The target was Roadblock/LAMTOR2 domain-containing protein from Mucorineae.

Target sequence: MESRFNELCSKHFFDGLLFASVTDRDGVVVLKCKSDNAKEDLMEPILSTTFAVTNNQASKLGLGNNKSIISVYDLYQIIQFIDTPFIINIIADASSNTGLFINLGNNLLELTKPLVESMIEK

Starting nanobody, numbered sequentially along the chain: EVQLVESGGGLVQPGGSLTLSCAASGFSVSDAQMAWYRQAPGKKRELVAGIQVSGSAFYMDSVKGRFTISRDNAKNSVYLQMNSLRAEDTAVYYCARRPRDPRRGTLGPPSWGQGTLVTVSS

Structure prediction before any mutation:
Amino acid sequence: MESRFNELCSKHFFDGLLFASVTDRDGVVVLKCKSDNAKEDLMEPILSTTFAVTNNQASKLGLGNNKSIISVYDLYQIIQFIDTPFIINIIADASSNTGLFINLGNNLLELTKPLVESMIEK
Amino acid sequence: EVQLVESGGGLVQPGGSLTLSCAASGFSVSDAQMAWYRQAPGKKRELVAGIQVSGSAFYMDSVKGRFTISRDNAKNSVYLQMNSLRAEDTAVYYCARRPRDPRRGTLGPPSWGQGTLVTVSS
Repeated sequence: MESRFNELCSKHFFDGLLFASVTDRDGVVVLKCKSDNAKEDLMEPILSTTFAVTNNQASKLGLGNNKSIISVYDLYQIIQFIDTPFIINIIADASSNTGLFINLGNNLLELTKPLVESMIEK
Repeated sequence: EVQLVESGGGLVQPGGSLTLSCAASGFSVSDAQMAWYRQAPGKKRELVAGIQVSGSAFYMDSVKGRFTISRDNAKNSVYLQMNSLRAEDTAVYYCARRPRDPRRGTLGPPSWGQGTLVTVSS
């Protein structure tokens, strides 16, 4: 799983991927990868805890449970997904193709499905 | 005045080997992410291999174990060693640079070479 995670992420470093992780809602890291171009503080656990709060609020819109949030900043974009109990975090260069990172996020969700299914069985 | 000049392409039999070279000028190869892409007739340009600033390499699945990317900082060059060549490896191979943008602290725009043709045929 870790080897496949790193392969999926590293293919996007040239496309503008800076950082990706799989965490729980408290920011405890299960898997992570970082481009050499990424700043160290982009990996702070605040990313996942902020998403958990925002996801809860976004789920109150009457549209069902929120599954993903995309946040765009001047220099960065953040693409996040949830498949309880895991959060997928993706940070990329703001000028990069967002669609590539949505696809990456979906691929990472598929990668974590065995972990989610194993936890449900127990 | 960034320039990337590829060389080493040619005609080779299946199972053969080639080494591609990318001579860089206008920057240091140690300061940027470098990559090889290829484009077969009628297909989109695709990543083959890359090397991060740290020297860490990454590969697409179809070439892993057969191709090796490397760089020589003293010669300011990047290489692609291609072994066990197959007909599907026939393509124009491009050297690419993805620099850091010091004003933004993120990535700058990519630069491309002119390409070198590799033909794998009986």

All structures and binding effects here were computed rather than measured, and they may be mistaken.

The nanobody mutation T106V was predicted to impair binding. In CDR3, T106 had rested against target Y76 and formed a hydrogen bond with target D93. Valine has a similar shape but no hydroxyl, so losing that bond may have mattered in this design, although the variant could not be placed reliably on the target. The starting design remained the parent sequence.

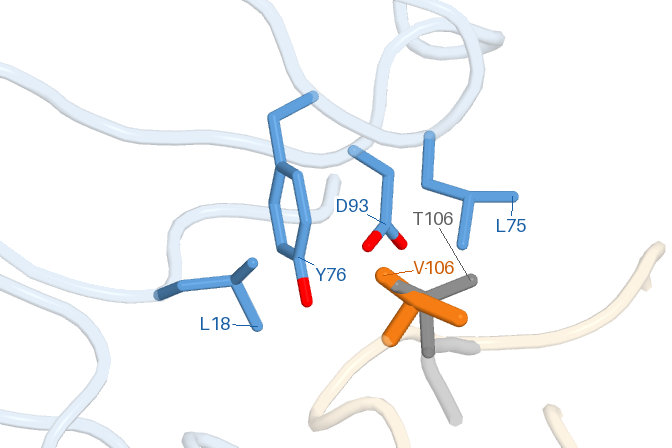
T106V near target Y76 and D93, with the old side chain gray, the new one orange and target residues blue. Each close-up shows one of several predicted models, with close polar atoms joined by dashes; the text counts only contacts that most of the models share.

Combining F58M in CDR2 with T106R was predicted to diminish binding. The F58 ring had lain against S10 and F13 on a target helix, while T106 met target Y76 and D93. Long, flexible replacements may have fitted these sites poorly, but with no dependable model of the complex, neither could be singled out.

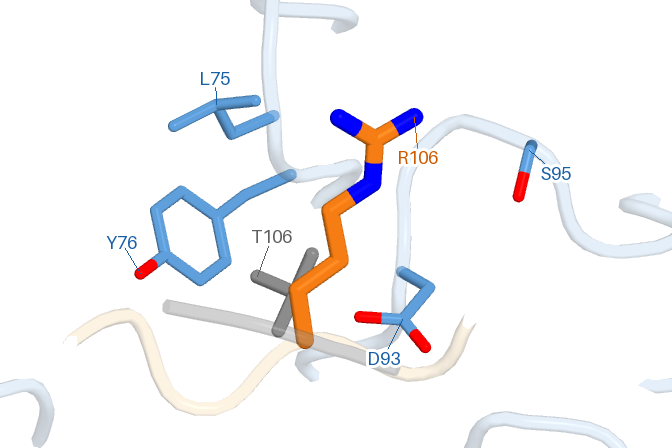
T106R beside target L75, Y76 and D93.

A variant carrying F58H and the CDR3 mutation R104Y was predicted to improve binding. R104 had only grazed target L75, whereas Y104 packed against it and made a backbone hydrogen bond to target Y76. H58 gave up contact with target F13, but hydrogen-bonded to target S10 and touched the nearby K11 and F14. An uncharged side chain at 104 plausibly suited the nonpolar leucine, though this comparison could not separate the two mutations. Both entered the parent sequence.

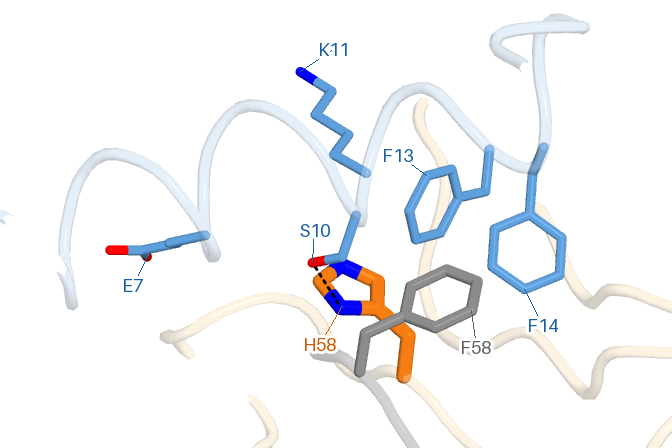
F58H among target S10, K11, F13 and F14.

Together, S56Y in CDR2 and Y104F were predicted to impair binding severely. S56 had sat at the fringe of target D36, where a bulky ring might not fit, and Y104F removed the hydroxyl from the ring lying against target L75. The binding geometry was too uncertain to test either explanation.

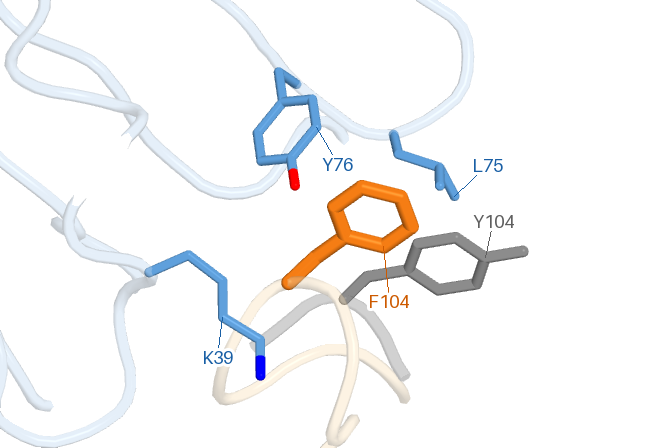
Y104F near target K39, L75 and Y76.

G50P in CDR2, paired with T106Y, was predicted to diminish binding greatly. G50 had lightly touched target F14, and T106 had packed against target Y76 and D93. Proline restricts the backbone and tyrosine needs much more room than threonine, so either could have disrupted the fit. No reliable complex emerged.

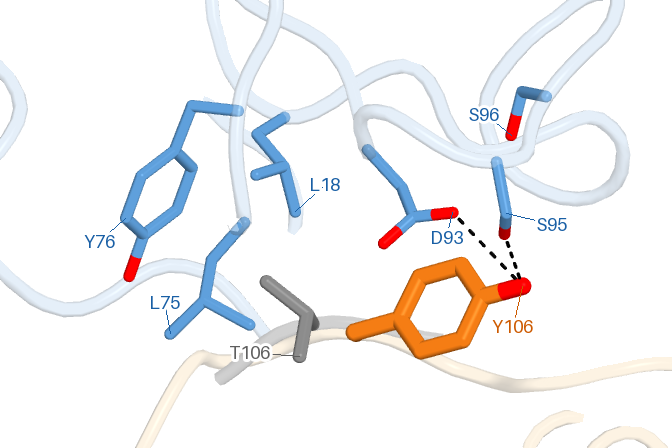
T106Y beside target L18, Y76 and D93.

The combination of A32N in CDR1 and R100V in CDR3 was predicted to boost binding. V100 still packed against target N37, despite losing the arginine's hydrogen bond to that residue's backbone, and binder L107 gained contact with target G16. Position 32 made no persistent target contact before or after. A compact side chain thus seemed sufficient at 100, but the contacts did not clearly explain the gain. Both mutations were carried forward.

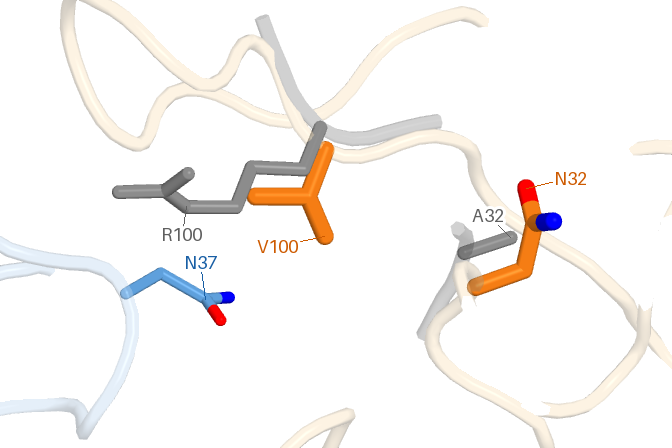
R100V and A32N, shown with target N37.

The adjacent CDR3 mutations Y104P and G105Y were predicted to impair binding sharply. Y104 had engaged target L75 with its ring and target Y76 with its backbone, while G105 had just brushed target L18 and N37. Proline cannot donate a backbone hydrogen bond, and glycine permits bends that tyrosine resists, so the pair may have distorted the loop. The modelled complex was too uncertain to confirm this.

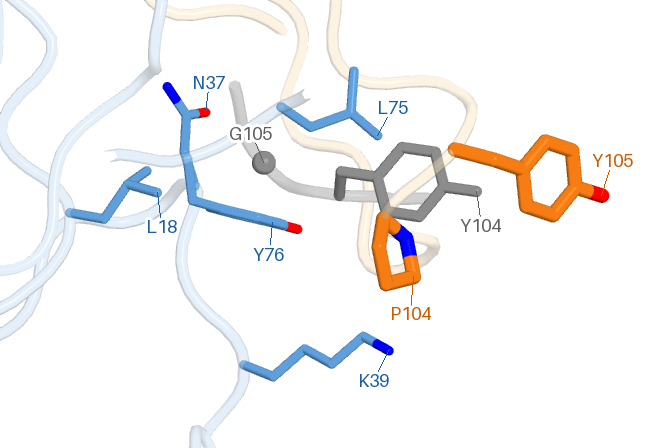
Y104P and G105Y near target L18, N37, L75 and Y76.

On its own, Q33L in CDR1 was predicted to improve binding. Q33 had hydrogen-bonded to the backbone of target F13 and leaned on target F14. Leucine lost the bond but kept the packing, while binder G105 gained a backbone hydrogen bond to target N37. Beside a phenylalanine ring, a nonpolar surface was probably worth more than a polar bond that competes with water. L33 joined the parent sequence.

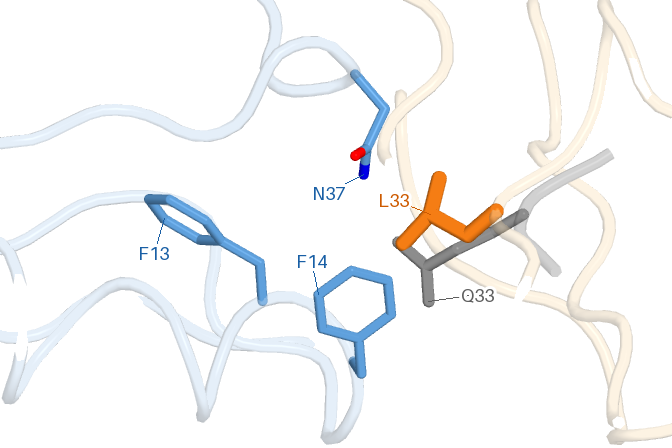
Q33L beside target F13, F14 and N37.

A variant with M34A in CDR1 and Q52R in CDR2 was predicted to diminish binding greatly. R52 still lay against target F13 and D36, and exchanged glutamine's hydrogen bond to the D36 backbone for a salt bridge. Position 34 only skimmed target F14 in either form. These contacts did not readily explain so large a loss. The backbone bond may have been the more useful one, or shrinking a methionine that usually points into the nanobody core may have unsettled CDR1.

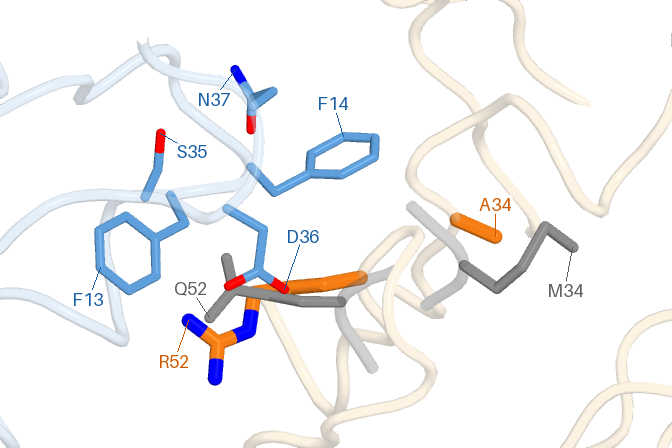
Q52R and M34A, shown with target F13, F14 and D36.

Y104R, which restored the starting residue, was predicted to impair binding. Arginine still reached target L75, but the backbone hydrogen bond to target Y76 disappeared. Because this mutation came alone, it gave direct support for tyrosine over arginine here. It also suggested that a side chain can matter through the way it positions its own backbone.

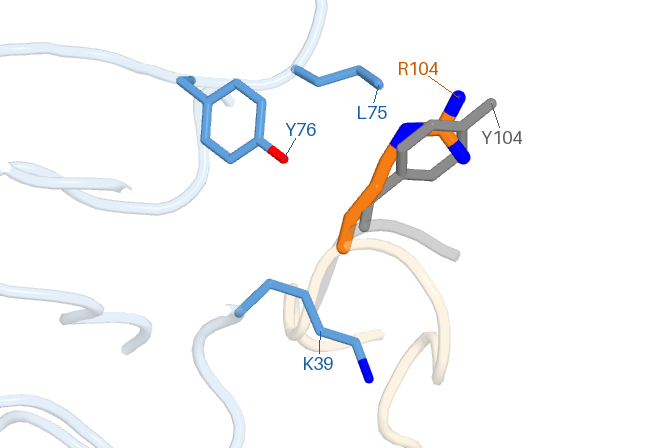
Y104R near target K39, L75 and Y76.

Pairing Q52H with G105Y was predicted to diminish binding severely. In the parent sequence, Q52 hydrogen-bonded to the backbone of target D36, and the backbone of G105 bonded to target N37. Both mutations therefore put rings against the same target loop, where space may have been tight. The variant had no trustworthy placement from which to read new contacts.

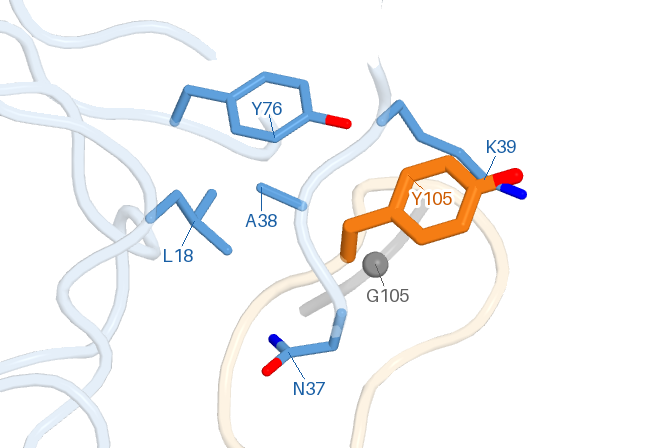
G105Y laid onto the parent sequence's pose, near target L18, N37 and K39.

R98S and R103I, both in CDR3, were together predicted to impair binding greatly. R98 had hydrogen-bonded to the backbone of target F14, whereas R103 had only grazed target K39. Serine was probably too short to keep that bond, but the complex could not be modelled reliably, and a contribution from R103I could not be excluded.

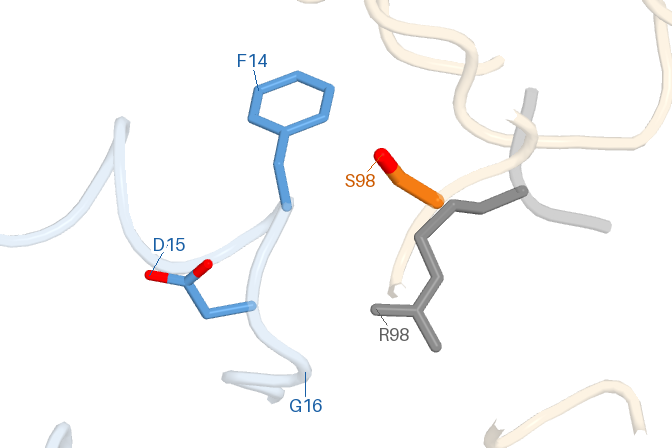
R98S beside target F14, D15 and G16.

The variant with S54G in CDR2 and Y104T was predicted to leave binding about the same. G54 lost serine's side-chain hydrogen bond to target D36 but kept the backbone one. T104, like tyrosine, packed against target L75 and bonded through its backbone to target Y76. Unless the two mutations offset each other, those backbone bonds seemed to matter more than the serine hydroxyl or the aromatic ring. The parent sequence kept S54 and Y104.

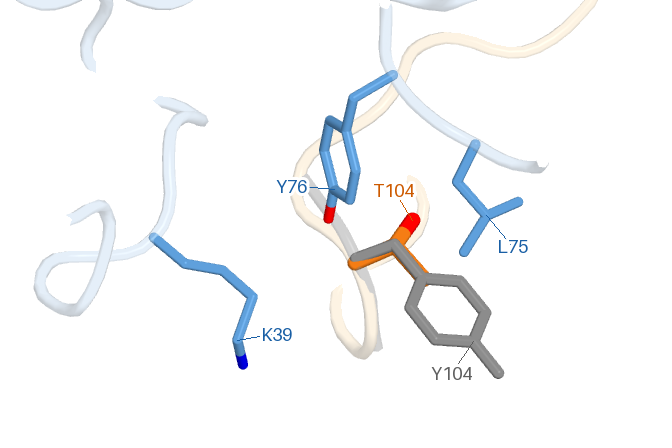
Y104T near target K39, L75 and Y76.

T106I alone was predicted to make little difference to binding. Isoleucine rested against target Y76 and D93 just as threonine did. By this stage T106 no longer showed its starting hydrogen bond to D93, which might explain why the hydroxyl was dispensable here although valine had fared poorly earlier. T106 was retained.

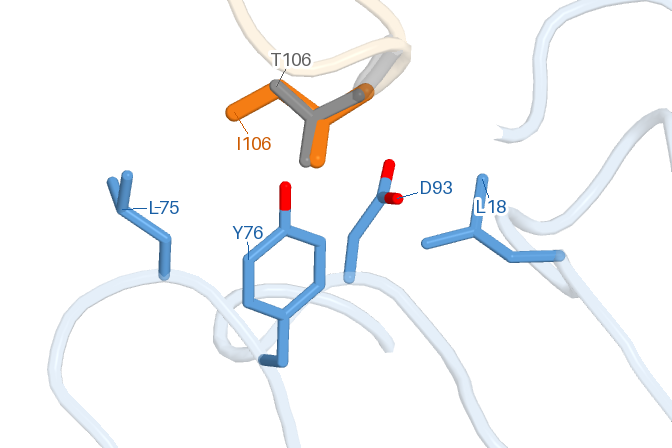
T106I beside target L18, Y76 and D93.

L33W combined with Q52S was predicted to diminish binding sharply. L33 had sat against target F14, and Q52 had spanned target F13 and D36. Tryptophan may have crowded the first site, and serine may have fallen short of the second. The variant's position on the target was too uncertain to tell.

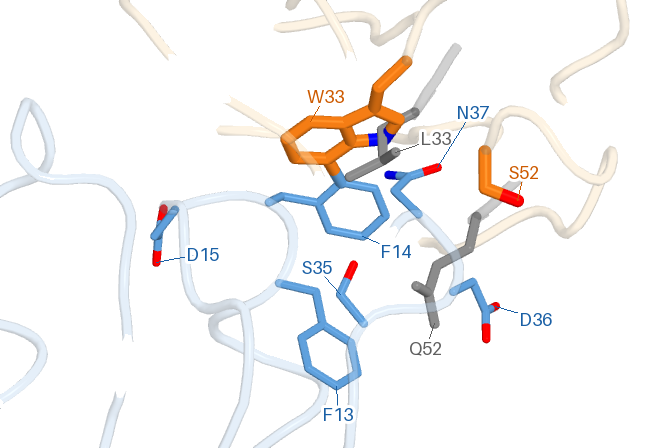
L33W and Q52S among target F13, F14 and D36.

A variant carrying H58F and R98K was predicted to boost binding. The restored F58 gave up histidine's hydrogen bonds to target S10 and K11 and packed against target S10 and F13. K98 kept the hydrogen bond to the backbone of target F14 and also lay against that residue. Binder Y37, A96 and L107 gained contact with F14 too, while L47 lost it. Fuller enclosure of this ring may have driven the gain, though neither mutation was tested alone. Both entered the parent sequence.

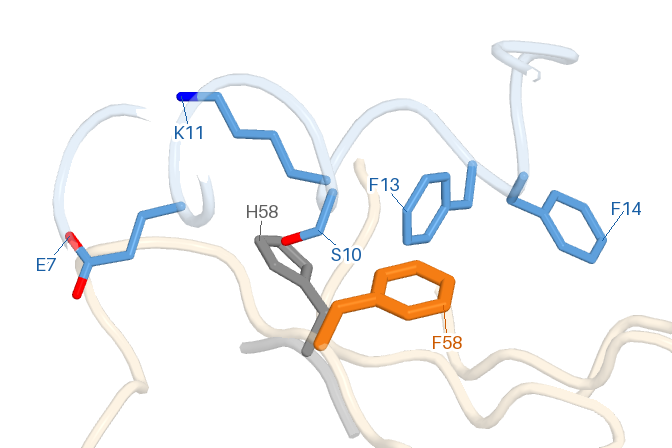
H58F among target S10, K11, F13 and F14.

Together, P102L and G105H in CDR3 were predicted to impair binding severely. P102 had made a backbone hydrogen bond to target K39, whereas L102 had no lasting target contact. H105 packed against target N37 and K39 and hydrogen-bonded to the N37 backbone, but binder L107 came away from target F14. Replacing both a proline and a glycine probably reshaped the loop at a cost that the new contacts could not repay.

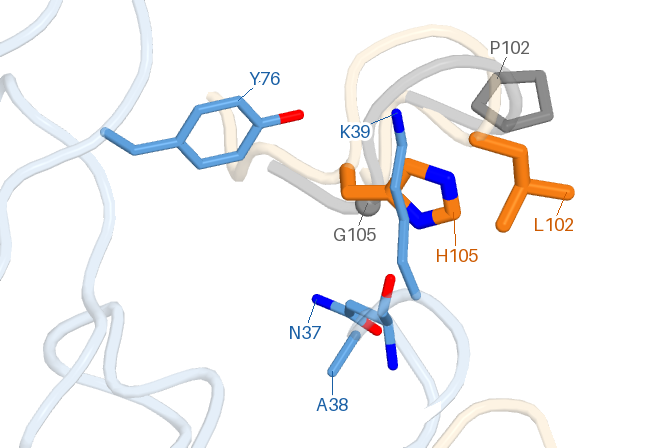
G105H and P102L near target N37, A38 and K39.

The best design was the variant that added H58F and R98K. It differed from the start by A32N, Q33L, R98K, R100V and R104Y, which together were predicted to improve binding greatly.

Final sequence: EVQLVESGGGLVQPGGSLTLSCAASGFSVSDNLMAWYRQAPGKKRELVAGIQVSGSAFYMDSVKGRFTISRDNAKNSVYLQMNSLRAEDTAVYYCARKPVDPRYGTLGPPSWGQGTLVTVSS

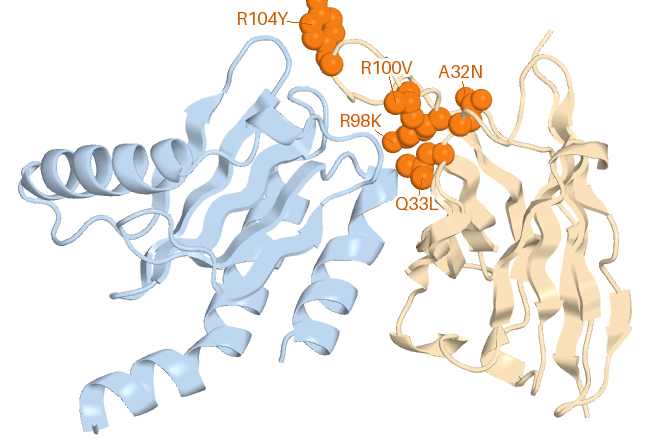
The final complex, with the target pale blue, the binder pale orange and side chains that differ from the start as orange spheres.

Overall, the predictions favored a binder that surrounded target F14 with nonpolar surface, supplied by L33, A35, Y37, A96 and L107, with K98 both packing there and reaching the F14 backbone. Binder F58 covered target S10 and F13, while the framework residues D61 and K64 formed salt bridges with target R4 and E7. Along the target loop from D36 to K39, the preferred partners were glutamine at 52, a small residue at 54, a compact valine at 100, and the backbones of P102 and G105. Near target L75 and Y76, the models favored an uncharged residue at 104 that kept its backbone hydrogen bond, such as tyrosine or threonine, and threonine or isoleucine at 106.

The predictions argued against arginine at 104 and, in the starting design, valine at 106. On the less certain evidence of paired mutations, they also disfavored rings at 56 and 105, tryptophan at 33, arginine or tyrosine at 106, phenylalanine at 104, proline at 50 or 104, serine at 98, and replacing M34, Q52 or P102.